Researcher: The target is an SCP-2 family sterol carrier protein from an Actinomycetes bacterium.

Target sequence: MDIRAFFESLPAKADPADIAGIDNTYCFVIENTGTWNVTIRDSSVTVGEGEAAADTTFRLSAETFEKLADGKQNPMMAYMTGKLKVEGDLGAATKLQHLF

Starting minibinder: SRMEYYRRKAEFLEIVLETGEYDEIAEELKRALERLYEDFLEYVRRNPDVSPRVERELRRLFRKVFRLAERAVRRERRRARQ

The predicted pose of the binder on its target:
Amino acid sequence: MDIRAFFESLPAKADPADIAGIDNTYCFVIENTGTWNVTIRDSSVTVGEGEAAADTTFRLSAETFEKLADGKQNPMMAYMTGKLKVEGDLGAATKLQHLF
Amino acid sequence: SRMEYYRRKAEFLEIVLETGEYDEIAEELKRALERLYEDFLEYVRRNPDVSPRVERELRRLFRKVFRLAERAVRRERRRARQ
């Protein structure tokens, strides 16, 4: 998959009902691929590139990211097995688990 | 630290098991918890410098999370029968 395209399309693809009530910032550090910052606020998503301070930071391989995005890897199992690292606010992290 | 690693994973499991959102994989989560706990026990055995207070706190947390995991497995089994 094209991970850059995934993040670039996220503002248009996100269902406002799935993100209603979320007011958090997220950082995705994808090894050897890139870093994206995602802000979810007011039932909308904005995306930028690069490191940014965030409520929660996710660190993972491109392979793990693709499996999560395709629904082929449960995110909590990825976390428990070390394929997904979660830094920062765990409560904020749980709000995203239905979007993968 | 390694002890904070165990604490964060156990706490995250606590949050998700209480909500029931991952009940469809509750048995997998329980097995992952079991492996985490065994890793924790081995780490404490190999590292006598671990604070006894921190060890007690984590043992207590693990006991709580195991109770939550057992409840989640029971919920999973009930749904499978419906």

Modeller: All structures and effects on binding here are computed estimates, with no experimental test behind them.

Researcher: The first round puts Phe12→Lys, Ile15→Tyr and Glu21→Thr into the binder. What happens?

Modeller: The set is predicted to be severely damaging. In the starting binder, Phe12 on helix 1 nestles among target Met76, Tyr79, Val86, Leu90 and Thr94. Ile15 touches target Leu90, and loop residue Glu21 hydrogen-bonds to target Gln97 and His98. The variant has no reliable placement. A charged lysine in that greasy patch is a plausible cause, though the substitutions cannot be separated.

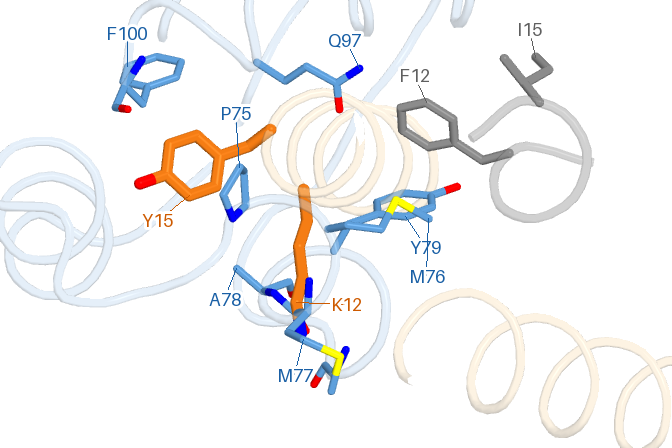
Phe12→Lys and Ile15→Tyr overlaid on the earlier pose, old side chains gray and new ones orange, with target residues including Met76 and Tyr79 blue. Here and below, any dashes link polar atoms that lie close in one sampled model; the text follows the consensus of the predictions, so the two can differ.

Researcher: What about Arg8→Tyr, Phe12→Trp and Glu21→Arg?

Modeller: Together they are predicted to be deleterious, and the binding geometry becomes uncertain. Binder Arg8 originally hydrogen-bonds to the backbone of target Val86 and Gly88. Tyrosine may not reproduce that, tryptophan may crowd the patch, and position 21 reverses its charge.

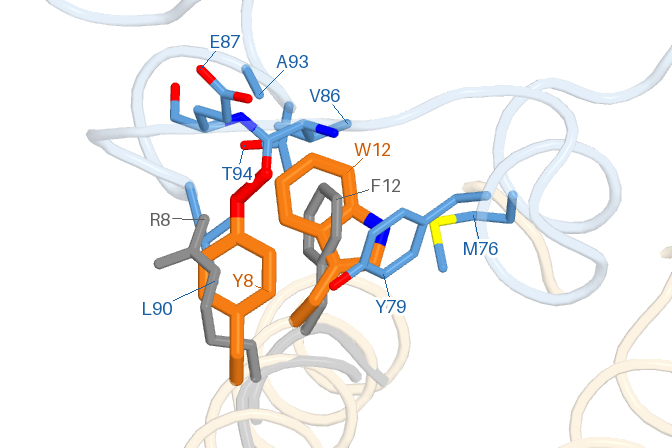
Phe12→Trp and Arg8→Tyr, with target Tyr79, Val86 and Leu90.

Researcher: And Leu13→Tyr, Glu21→Tyr and Tyr22→Gln?

Modeller: They are predicted to destabilize the complex greatly. Binder Leu13 normally rests against target Met76 and Met80, while Tyr22 lies against target Asn74, Met76 and Gln97. Enlarging the first and stripping the ring from the second could spoil both fits, but there is no dependable pose to confirm it.

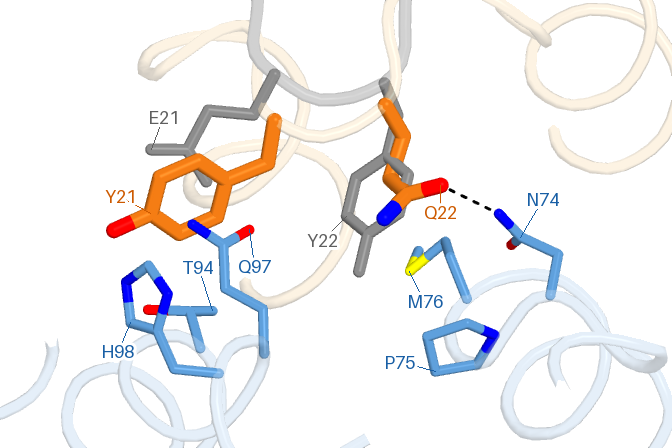
Tyr22→Gln and Glu21→Tyr, with target Asn74, Met76, Gln97 and His98.

Researcher: How does Leu13→Phe do alone?

Modeller: It is predicted to be damaging. The ring keeps target Met80 but loses Met76. Nearby contacts rearrange, with some gains, but binder Lys9 loses its bond to the target Met80 backbone and Phe12 leaves target Val86. Branched leucine seems to fit these methionines better than a flat ring.

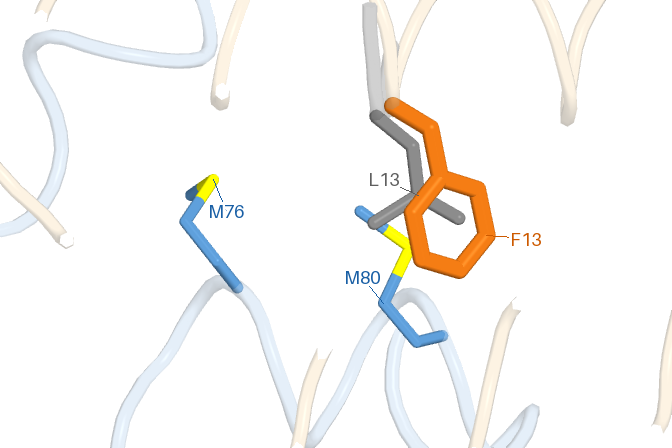
Leu13→Phe, with target Met76 and Met80.

Researcher: Next come Phe12→Glu, Glu21→Tyr and Tyr22→Gly.

Modeller: This round is predicted to be strongly deleterious, leaving no credible bound arrangement. The binder gives up aromatic rings that cover target Met76. Burying a carboxylate and loosening the loop with glycine probably add to the cost.

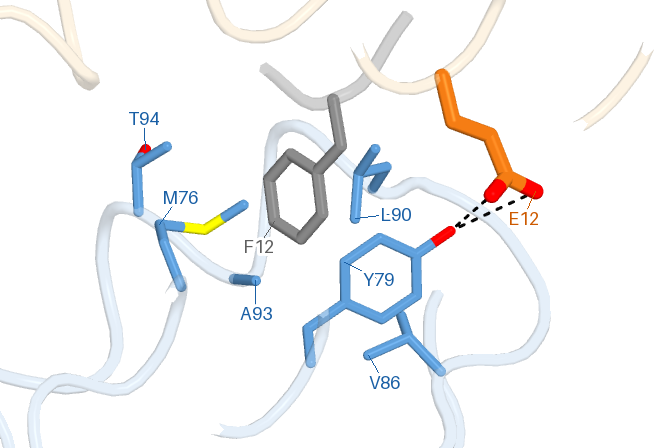
Phe12→Glu, with target Met76, Tyr79, Val86 and Leu90.

Researcher: What does Lys9→Leu do?

Modeller: It is predicted to destabilize the complex severely. Binder Lys9 lies along target Tyr79 and hydrogen-bonds to the backbone of Tyr79 and Met80. Leucine is shorter and has no side-chain donor, which may be why the variant cannot be placed with confidence.

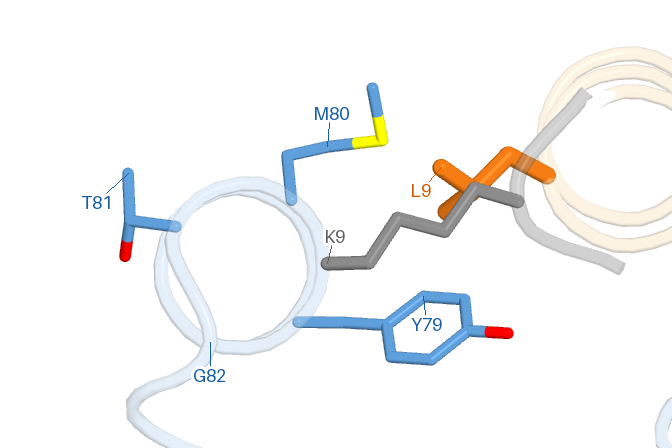
Lys9→Leu, with target Tyr79, Met80, Thr81 and Gly82.

Researcher: And Glu4→Arg, Glu24→Phe and Ala32→Glu?

Modeller: These are predicted to be advantageous, and the variant replaces the starting design as the parent sequence. On binder helix 2, Ala32 reaches only target Met80, whereas glutamate spans Met77, Met80 and Thr81, presumably through its longer carbon stem. Binder Phe24 grazes target Asn74, and position 4 makes no lasting contact either way. Elsewhere, binder Glu21 gains a salt bridge to target Lys95 and Thr19 meets target Thr94, while some other packing is lost. No single substitution can take the credit.

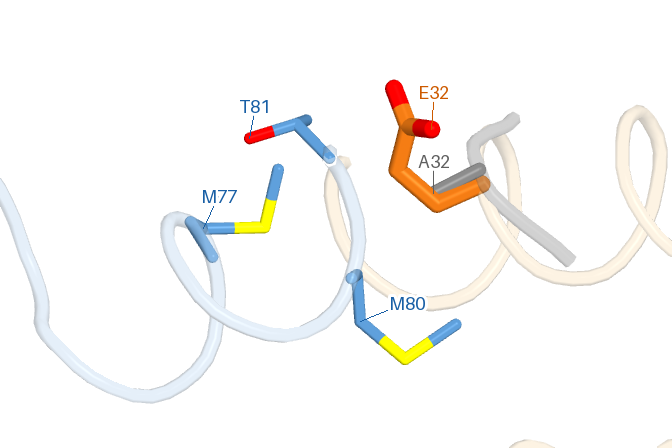
Ala32→Glu, with target Met77, Met80 and Thr81.

Researcher: From that parent sequence, what of Phe12→Tyr, Leu13→His and Tyr22→His?

Modeller: The combination is predicted to be highly damaging. The original side chains cover a largely nonpolar surface, including target Met76, Met80 and Leu90. More polar replacements probably suit it poorly, although the new contacts are too uncertain to describe.

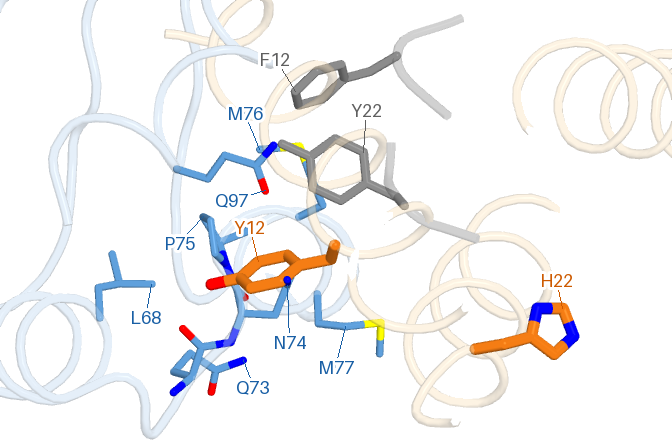
Phe12→Tyr and Tyr22→His overlaid on the earlier pose, with target Asn74, Met76 and Gln97.

Researcher: What about Phe24→His?

Modeller: That is predicted to be neutral, and the parent sequence keeps phenylalanine. Either ring only brushes target Asn74, so little seems to depend on which is there.

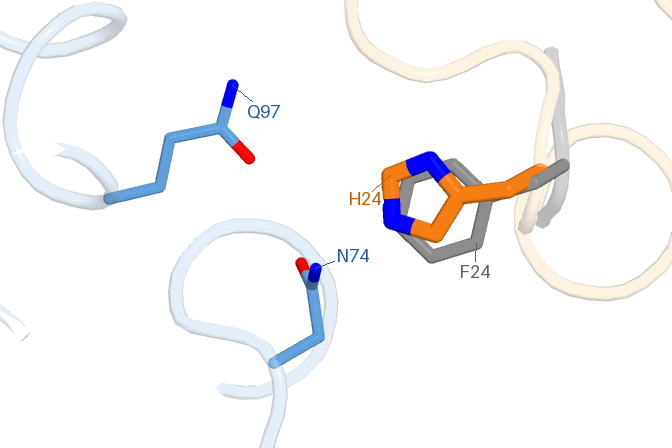
Phe24→His, with target Asn74 and Gln97.

Researcher: And Phe12→Tyr by itself?

Modeller: It is predicted to be deleterious. Tyrosine touches the same target residues, Met76, Tyr79, Val86, Leu90 and Ala93, but the binder loses its links to target Thr94 and Lys95 while gaining some packing on Met76. The added hydroxyl may be costly to bury and may nudge the binder aside.

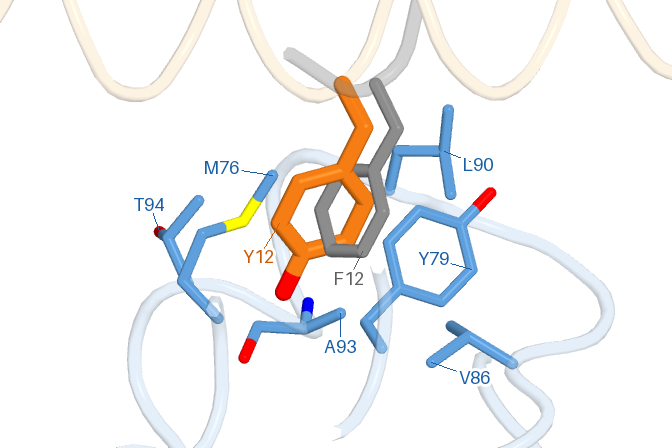
Phe12→Tyr, with target Met76, Tyr79, Val86, Leu90 and Ala93.

Researcher: How does Arg8→Glu fare?

Modeller: It is predicted to be beneficial and enters the parent sequence. The contacts do not explain why: glutamate gives up the bond to the target Val86 backbone and merely skims Tyr79, and binder Phe12 also loses touch with target Val86.

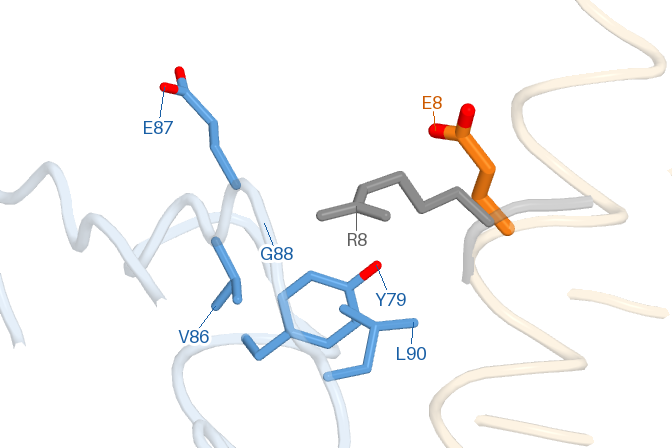
Arg8→Glu, with target Tyr79, Val86 and Gly88.

Researcher: Then Glu8→Asn, Lys9→Arg and Phe24→Trp?

Modeller: They are predicted to destabilize the complex sharply. Binder Arg9 retains the backbone bond to target Tyr79 but lacks lysine's packing against it. Asn8 stays marginal, and Trp24 settles more closely on target Asn74. Position 9 is a reasonable suspect, given the leucine result, but this round does not isolate it.

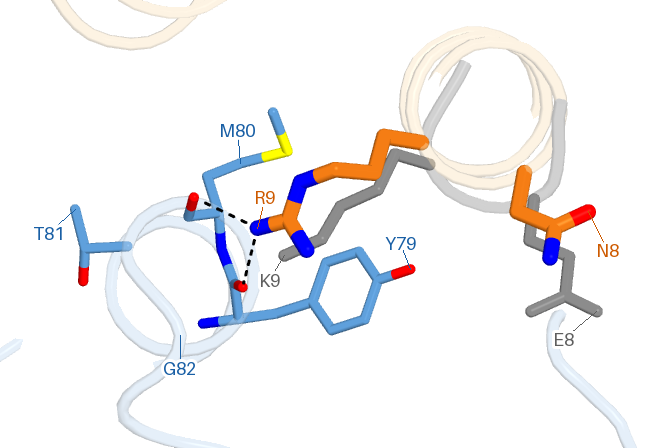
Lys9→Arg and Glu8→Asn, with target Tyr79 and Met80.

Researcher: What does Phe12→Tyr do now that the binder carries Glu8?

Modeller: Here it is predicted to be severely damaging. The ring keeps its neighbours, but binder Thr19 and Tyr22 again let go of target Thr94, despite new contacts elsewhere. Seeing a penalty in both backgrounds suggests that this patch prefers a ring without a hydroxyl.

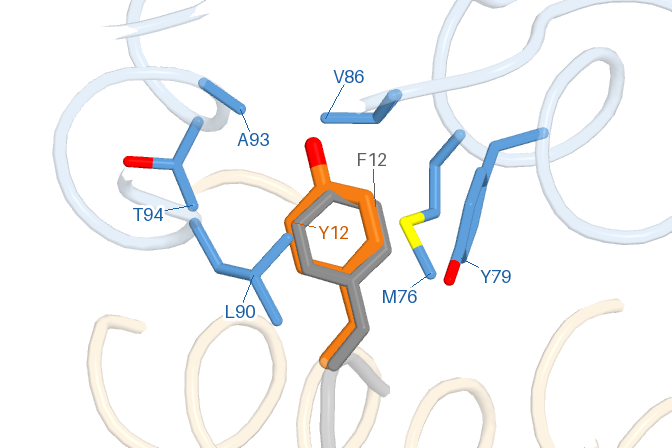
Phe12→Tyr, with target Met76, Tyr79, Leu90 and Thr94.

Researcher: What about Ile15→Thr, Glu28→Tyr and Leu29→Tyr?

Modeller: The set is predicted to be strongly deleterious, with no trustworthy pose. In the parent sequence, Ile15 meets target Leu90, and Glu28 and Leu29 both lean on target Met77. Threonine offers less nonpolar surface, and adjacent tyrosines may be too bulky around the methionine.

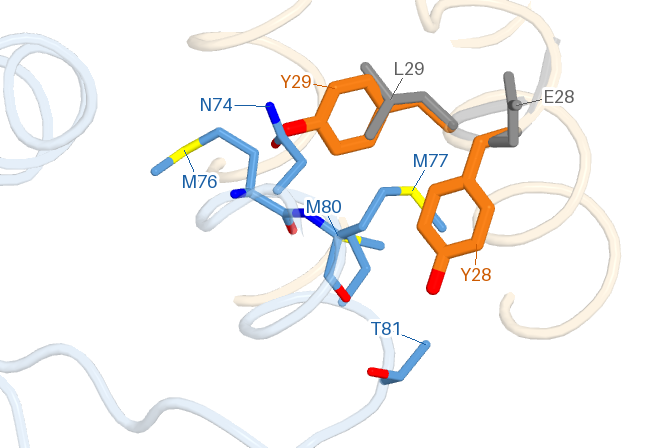
Glu28→Tyr and Leu29→Tyr overlaid on the earlier pose, with target Met76, Met77 and Met80.

Researcher: And Gly20→Ile, in the binder's loop?

Modeller: It is predicted to be damaging, so glycine stays. Neither residue holds a contact with the target, so the effect is probably indirect, through loop shape. Binder Lys9 and Phe12 gain target Met80, but contacts with target Ala93, Thr94 and Lys95 are lost.

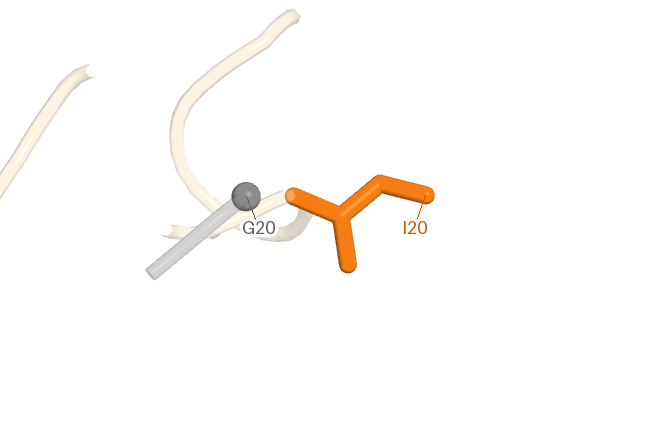
Gly20→Ile, with no target residue near enough to show.

Researcher: What does Arg35→Glu change?

Modeller: It is predicted to be tolerated, with no clear gain, and is not carried forward. Neither side chain at this helix 2 position engages the target steadily, which fits the indifference to charge.

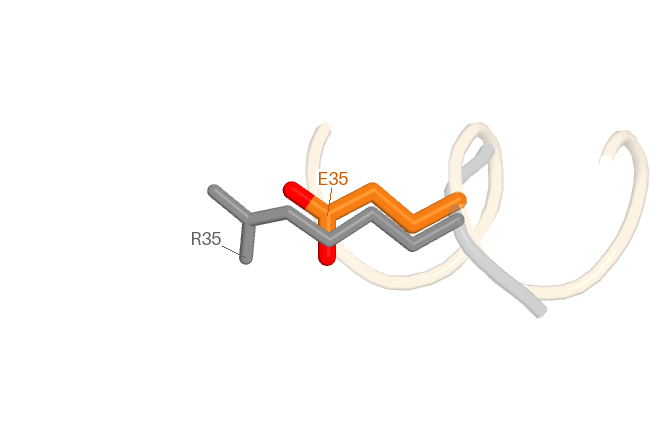
Arg35→Glu, with no target residue near enough to show.

Researcher: And Glu8→Arg together with Gly20→Ile?

Modeller: The pair is predicted to stabilize the complex, and both are kept. Where glutamate only skimmed target Tyr79, Arg8 hydrogen-bonds to the backbone of target Val86 and Gly88 and lies against Leu90. Ile20 still has no lasting contact. Binder Lys9 and Phe12 gain target Met80, Phe12 trades target Ala93 for Thr94, and the salt bridge to target Lys95 goes. Each substitution alone is unfavourable against the same parent sequence, so they appear coupled. Perhaps the stiffer loop favours a pose that arginine can secure.

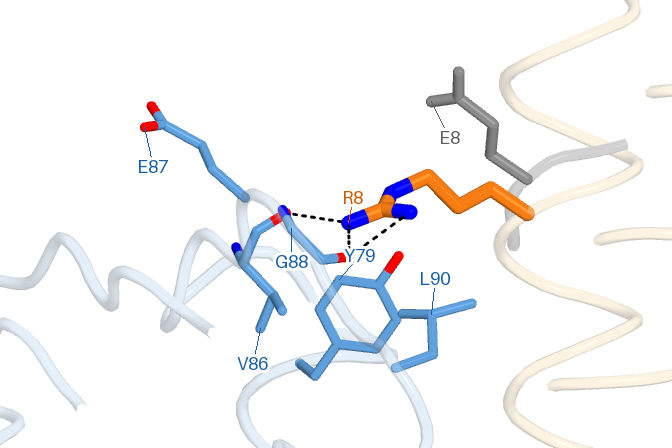
Glu8→Arg, with target Val86, Gly88 and Leu90.

Researcher: Which design comes out best overall?

Modeller: That one, which is predicted to be far more favourable than the start. It carries Glu4→Arg, Gly20→Ile, Glu24→Phe and Ala32→Glu, with Arg8 restored.

Final sequence: SRMRYYRRKAEFLEIVLETIEYDFIAEELKRELERLYEDFLEYVRRNPDVSPRVERELRRLFRKVFRLAERAVRRERRRARQ

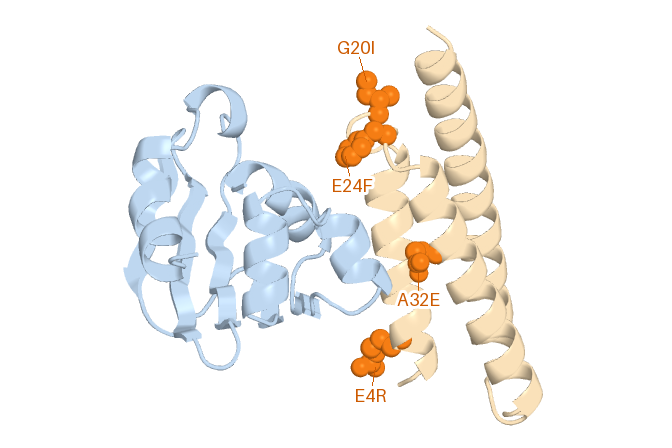
The final complex, with the target pale blue, the binder pale orange and side chains that differ from the start as orange spheres.

Researcher: So what does this target want from a binder?

Modeller: The predictions favour close nonpolar cover of target Met76, Met77, Tyr79, Met80 and Leu90. On binder helix 1, that means phenylalanine at 12, flanked by aliphatic Leu13, Ile15 and Val16. Binder Ile25, Glu28, Leu29 and Glu32 surround target Met77, though their separate contributions are untested.

Around that patch, they favour long hydrogen-bond donors that reach the target backbone: Lys9, and Arg8 when paired with Ile20. Binder Glu21 and Tyr22 add polar and aromatic contact with target Gln97, but are only ever changed alongside other residues.

They disfavour a hydroxyl on the ring at 12, phenylalanine at 13 and leucine at 9. Less directly, the combined substitutions argue against a charge at 12, removing Tyr22, and bulky rings at 28 and 29. Positions 8 and 20 are best chosen together, since the predicted preference at each depends on the other.